Reading a minibinder interface on a Chryseobacterium ribosomal subunit interface protein

The surface covered by the binder takes in the target's N-terminal loop, the helix that follows it and a helical stretch near the C-terminus, mixing hydrophobic side chains with lysines and acidic residues. The target is a ribosomal subunit interface protein from Chryseobacterium, possibly just one domain of it. The binder is a 72-residue minibinder that meets it mainly through two helices.

Target sequence: MFDLPIEKAKILKQKTEDFKTKLNQEFITHSSSDKSIEIKISILGNIKEINTTASVDITHIIPLLNEAINEAKSIYEIRLAEMYQQEMKNLWNG

Starting binder: MSILRILQEIMEAAIDLIVEIDDRRRAGDEDEEDEDDDDDEEALLRLARALLSFFFPLMFSVLEEFRRRRRS

Predicted complex (target, then binder):
């Protein structure tokens, strides 16, 4: 029977918060196919930079923003699950 | 919304609830600690811990299935 003691739940909460802070310092770059738009976004989903050539219309940027956010979300979900898997090993085996 | 995200949100909510109840108890709060409140709080604590017991292995199964598919 798996049962999470209260003290381990508190440790896990703190580790989750620390992990999210670290993920907000990791970035990916999502670019349009012609590289006229580049979006730098944290794994937590916060946009850091948008770099464009001078002639790019805002209506062309919006789809790329949504794509970048979805990419970051996909990475985030995997990274968080992997963190929980590791922490469960640490809390129960070590 | 992916299944992995749903599981993670349930687990985070359960963890937050456990910590909130424990923090309230350690603060020595005396204004709402009659016997009826204690019973409800204990049931809620048991529920939160049961959710974690059930959903952690499920999340790991989903993660392993995701990793298996990437190898195909």
């Amino acid at each position: 029977m798996f049962d999470l003691p209260i003290e381990k739940a508190k440790i896990l909460k703190q580790k989750t918060e620390d992990f999210k802070t670290k993920l907000n310092q990791e970035f990916i770059t999502h670019s349009s196919s012609d590289k006229s738009i580049e979006i730098k976004i944290s794994i937590l989903g916060n946009i850091k930079e948008i770099n464009t050539t001078a002639s790019v219309d805002i209506t062309h940027i919006i789809p790329l923003l949504n794509e970048a956010i979805n990419e970051a979300k996909s990475i985030y979900e995997i990274r968080l699950a992997e963190m929980y898997q590791q922490e469960m090993k640490n809390l129960w085996n070590g | 919304m992916s299944i992995l995200r749903i599981l993670q949100e349930i687990m985070e909510a359960a963890i937050d609830l456990i910590v909130e109840i424990d923090d309230r108890r350690r603060a020595g709060d005396e204004d709402e600690e009659d016997e009826d409140d204690d019973d409800d709080e204990e049931a809620l604590l048991r529920l939160a811990r049961a959710l974690l017991s059930f959903f952690f292995p499920l999340m790991f199964s989903v993660l392993e299935e995701f990793r298996r598919r990437r190898r195909s």

All structures and binding changes here are computed predictions, unconfirmed by measurement. Every mutation is in the binder, and each variant is made from, and compared with, the best design so far.

Q: How are I15L and R49T together predicted to alter the interaction with the target?

A: They leave it essentially unaltered, so the starting design stays. On the binder's first helix, leucine 15 keeps isoleucine's contacts with the target's L12 and K13 and also reaches A9. On the second helix, threonine 49 gives up arginine's salt bridge to the target's D3 and its hydrogen bond to the backbone of the target's L4. A gain and a loss may be cancelling.

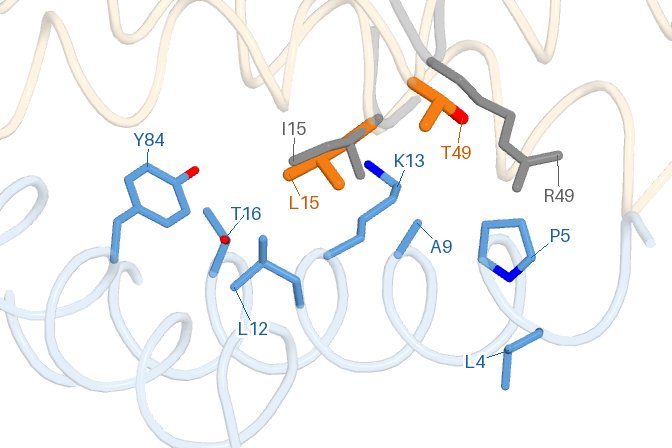
I15L and R49T near target L4, A9, L12 and K13, with old side chains gray, new ones orange and target residues blue. The close-ups each come from a single predicted structure, whose polar contacts are dashed; the discussion ignores those that don't recur across predictions.

Q: Are E12R, I18T and R67F predicted to improve binding, or are they a liability?

A: Neither; the set is neutral and is not kept. Arginine 12 loses glutamate's salt bridge to the target's K20, and threonine 18 retains only a trace of isoleucine's packing against the target's I6 and A9. Phenylalanine 67 trades polar bonds to the target's E82 and Q85 for packing against both and A81. New contacts elsewhere, including binder Q8 with target Y84, may compensate, though binder S2 and L4 lose touch with target E77.

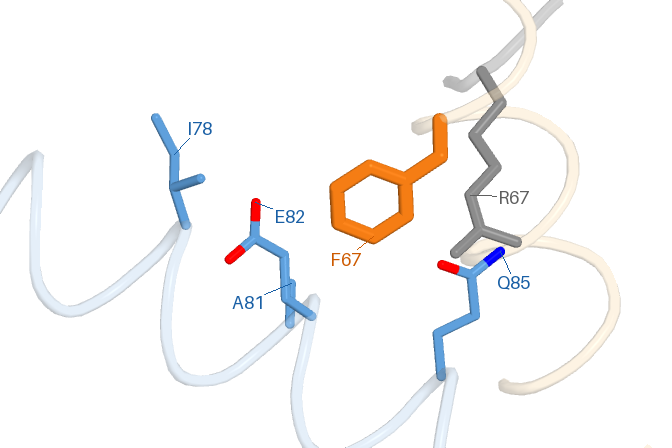
R67F beside target A81, E82 and Q85, with the old binder laid onto the new pose.

Q: Good or bad for predicted binding: I15L with D16T?

A: Good, and both mutations are carried forward. Leucine 15 again adds the target's A9 to its contacts with L12 and K13. Next door, threonine 16 rests against the target's K13, where aspartate formed a salt bridge, and binder L52 slips away from target L4. Fuller nonpolar packing, this time with binder R49 intact, plausibly explains the gain, but neither mutation is tested alone.

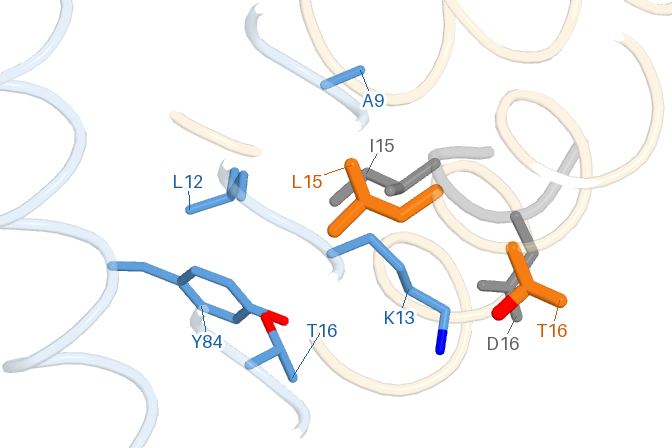
I15L and D16T facing target A9, L12 and K13.

Q: What is the expected binding outcome of L4Y with R70H?

A: Probably diminished binding, so the pair is dropped. Tyrosine 4, near the start of the first helix, meets the same target residues as leucine: E77, I78 and A81. Histidine 70 loses arginine's faint contact with the target's I78, and binder R5 stops leaning on target E77. The larger ring may fit less comfortably, but these modest contact changes do not clearly explain the decline.

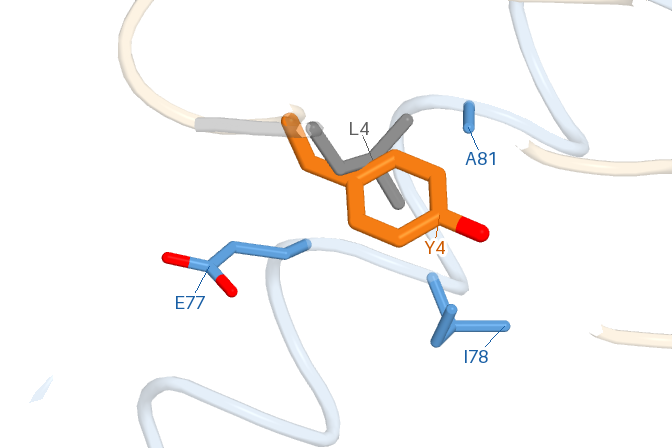
L4Y against target E77, I78 and A81.

Q: How is I18T alone predicted to alter the interaction?

A: The interaction is diminished, and isoleucine stays. From the first helix it covers the target's hydrophobic I6 and A9, which the smaller, more polar threonine only grazes. Binder R49 moves onto target I6 as binder L45 leaves it. The likely cost is poorer nonpolar cover, which the accompanying mutations may have masked when I18T appeared earlier.

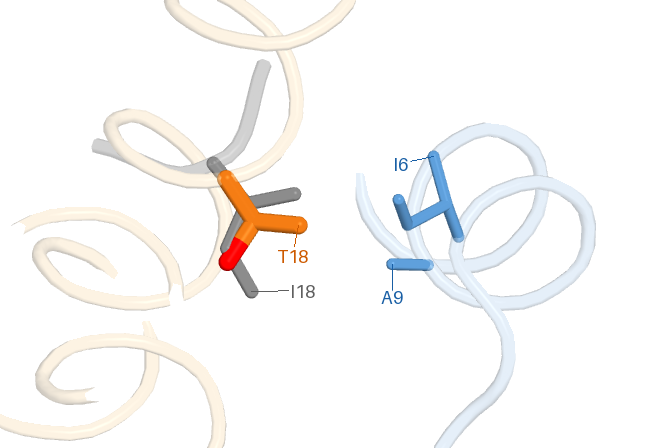
I18T next to target I6 and A9.

Q: Is R26Q predicted to improve binding, or is it a liability?

A: Neither; it is neutral and is not adopted. Arginine 26, late in the first helix, forms a salt bridge with the target's E7 but also lies near the target's positive K10. Glutamine merely brushes K10. Removing the charge takes away attraction and repulsion together, which may be why little changes.

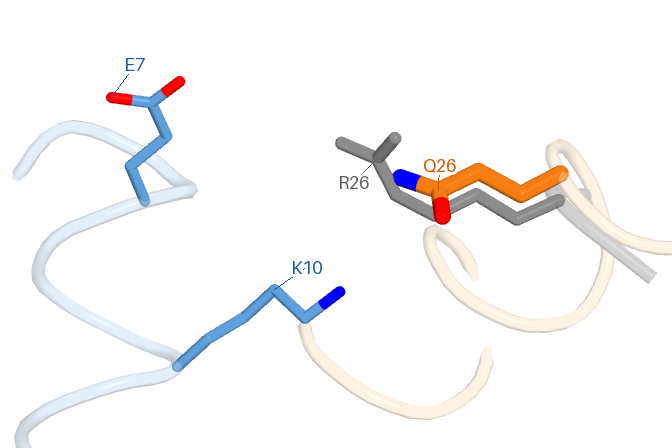
R26Q near target E7 and K10.

Q: Good or bad for predicted binding: R5G?

A: Good, and this variant becomes the best design so far. Arginine 5, early in the first helix, lies against the target's E77 but brings its positive charge close to the target's K73. Glycine has almost no contact with E77 and no charge to repel K73. Relief of that repulsion seems to outweigh the lost packing and a lost hydrogen bond between binder E64 and target Q85.

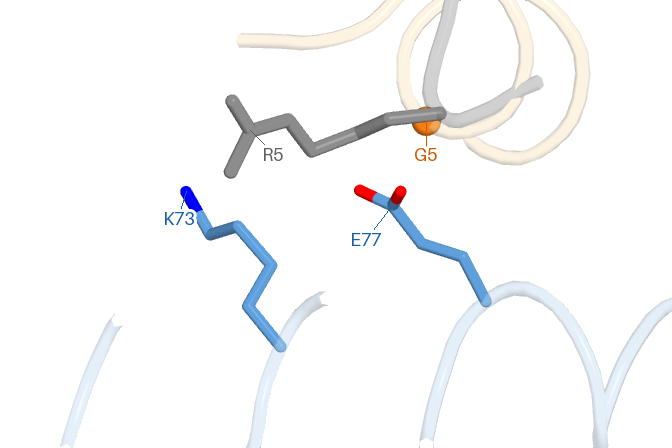
R5G beside target K73 and E77.

Q: What is the expected binding outcome of E35P?

A: Probably unchanged binding, and the mutation is left behind. Position 35 belongs to the second helix, and neither glutamate nor proline makes lasting contact with the target. Proline can disrupt a helix, but any such effect here does not show in predicted binding.

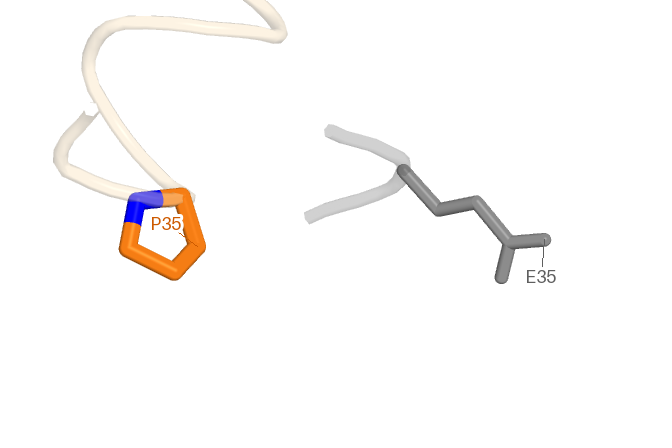
E35P, with the old binder laid onto the new pose and no target residue near enough to draw.

Q: How is E12Q predicted to alter the interaction?

A: It leaves the interaction much as it is, so glutamate stays. In place of the salt bridge to the target's K20, glutamine hydrogen-bonds to the target's K20 and Y76 and touches T16. Binder R49 also gains contact with target I6. A neutral polar side chain apparently serves as well as the charged one at this first-helix position.

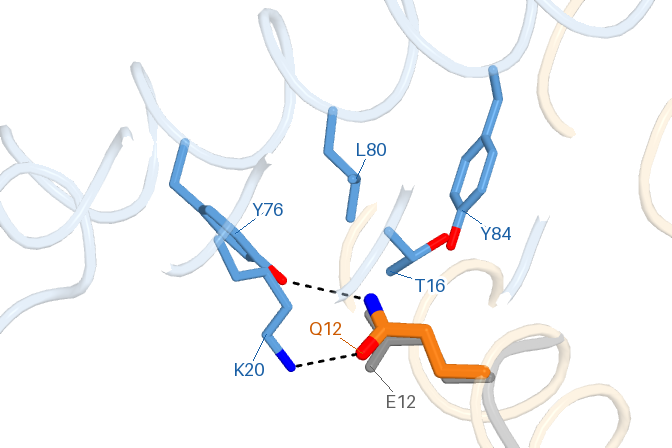
E12Q among target T16, K20 and Y76.

Q: Are M59L and R67K predicted to improve binding, or are they a liability?

A: Neither; the pair is neutral and is set aside. Both lie on the second helix. Leucine 59 sits against the target's A81 and Y84, as methionine does. Lysine 67 keeps the positive charge but not arginine's salt bridge to the target's E82 or its hydrogen bond to Q85. Binder E64 regains its hydrogen bond to target Q85, perhaps making up some of the difference.

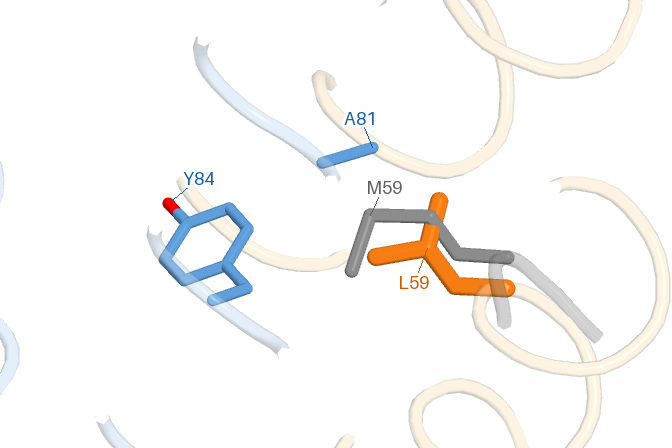
M59L against target A81 and Y84.

Q: Good or bad for predicted binding: S53M?

A: Neither good nor bad, and serine remains. From the second helix, serine 53 touches the target's F2 and hydrogen-bonds to its backbone. Methionine loses that bond but stretches along the target's F2, D3 and L4. Binder L52 regains target L4, while binder L45 loses target I6. Broader packing on this loop seems an even trade for what is given up.

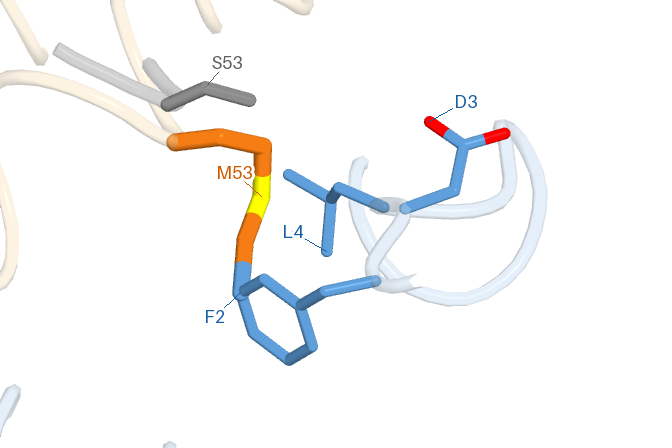
S53M along target F2, D3 and L4.

Q: What is the expected binding outcome of E12S with V19P?

A: Probably unchanged binding, so neither is kept. Serine 12 is too short to do more than skim the target's K20. Proline 19 keeps valine's contact with the target's K10 but loses K13. Binder L15 shifts from target K13 to Y84, and binder R49 picks up target I6. These gains may help, but the contacts do not fully explain why a mid-helix proline is tolerated.

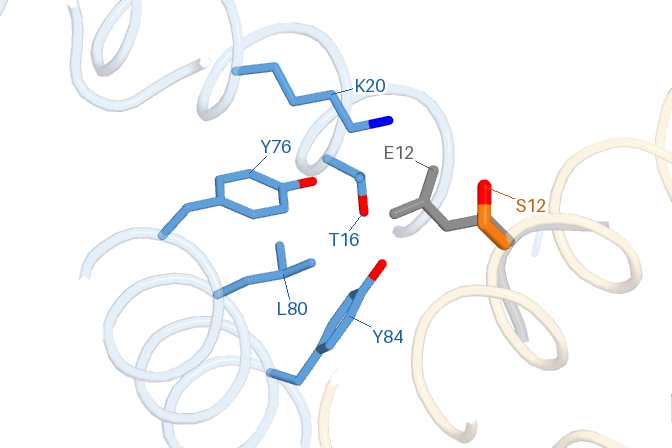
E12S near target T16, K20 and Y76.

Q: How are E12M, I18V and L45F together predicted to alter the interaction?

A: The interaction is diminished, and all three are discarded. Methionine 12 exchanges the salt bridge to the target's K20 for packing against T16 and L80. Valine 18 loses the target's I6 and scarcely reaches A9, while phenylalanine 45, on the second helix, meets target I6 as leucine does. The shortened side chain at 18 is a reasonable suspect, given I18T alone, but this variant cannot single it out.

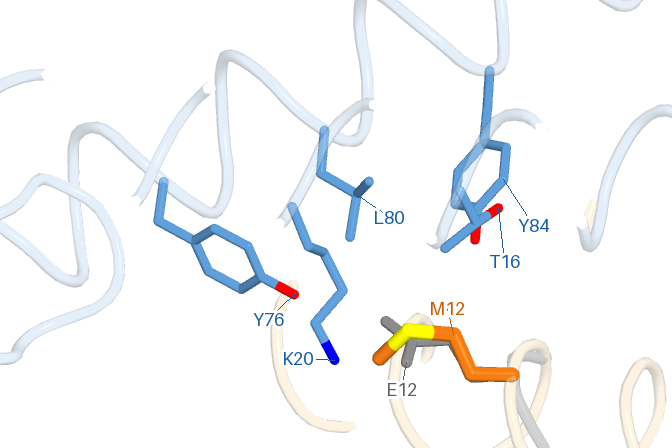
E12M near target T16, K20 and L80.

Q: Is L47V predicted to improve binding, or is it a liability?

A: Neither; it is neutral, and leucine stays. Although position 47 is on the second helix, near residues that engage the target, neither leucine nor valine holds a contact of its own. Trimming it presumably leaves the binding face undisturbed.

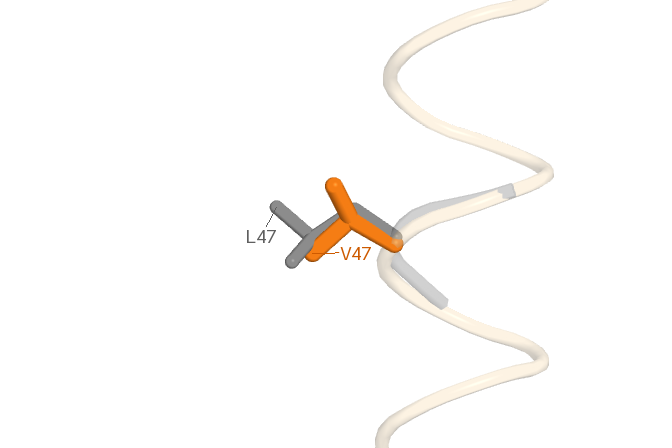
L47V, with no target residue near enough to draw.

Q: Good or bad for predicted binding: M11I, F56L and M59L together?

A: Good, and all three enter the best design so far. Isoleucine 11, on the first helix, keeps methionine's contact with the target's Y84. On the second helix, leucine 56 holds the target's Y84 and M88 but gives up phenylalanine's reach to F2 and L12, and leucine 59 keeps the target's A81 and Y84. Binder R49 gains target I6.

The contacts alone do not explain the improvement. All three positions surround target Y84, so compact branched side chains may simply fit together better there. No single mutation can take the credit, and M59L brought no predicted gain when paired with R67K.

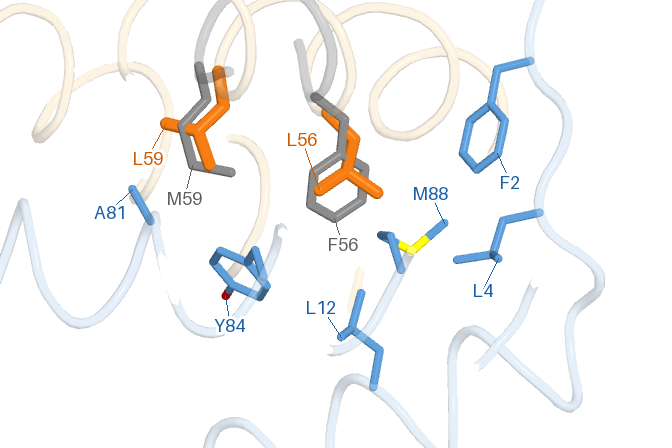
F56L and M59L around target A81, Y84 and M88, with F2 and L12 also drawn.

Q: What is the expected binding outcome of E12Q, L17R and S61R?

A: Probably unchanged binding, and the set is not adopted. Glutamate 12 now has a hydrogen bond to the target's Y76 as well as its salt bridge to K20. Glutamine hydrogen-bonds to both and touches target T16, again an apparently fair exchange. Positions 17 and 61, on the first and second helices, have no persistent target contact before or after becoming arginine.

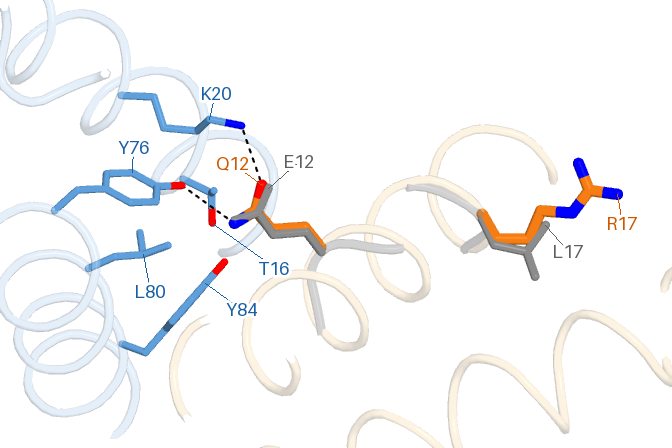
E12Q and L17R, shown with target T16, K20 and Y76.

Q: How is D31R predicted to alter the interaction?

A: It leaves the interaction about the same and is not kept. Position 31 lies in the acidic loop between the binder's helices, where neither aspartate nor arginine engages the target. The charge reversal is probably too remote to matter.

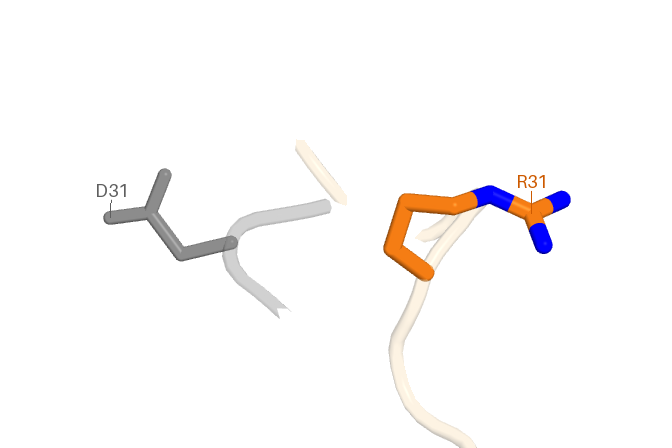
D31R, with the old binder laid onto the new pose and no target residue near enough to draw.

The best design overall carries R5G, M11I, I15L, D16T, F56L and M59L. It is predicted to bind far better than the starting design, and its interface is modelled with confidence.

Final binder: MSILGILQEIIEAALTLIVEIDDRRRAGDEDEEDEDDDDDEEALLRLARALLSFFLPLLFSVLEEFRRRRRS

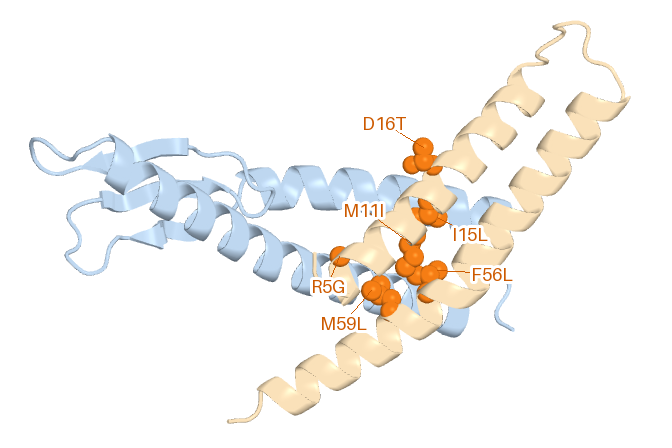
The whole final complex, with the target pale blue, the binder pale orange and side chains that differ from the start as orange spheres.

The predictions favor well-fitted hydrophobic side chains over two parts of this target. On its N-terminal helix, binder L15 and I18 cover the patch formed by I6, A9 and L12, with a full-sized isoleucine preferred at 18. Around the target's A81, Y84 and M88, the favored combination is binder I11, L56 and L59, alongside the untested F60 and L63.

Polar contacts border this core: binder E12 with target K20, R49 with target D3, S53 with the backbone of target F2, and R67 with target E82 and Q85. Each can be replaced in at least one variant without a net predicted loss, so these positions appear more forgiving. Changes at binder 31, 35 and 47, off the interface, offer no predicted gain.

The predictions argue against shrinking binder position 18 or placing arginine at 5, near the target's K73, where glycine does better. They also disfavor tyrosine at binder position 4, at least in combination with R70H.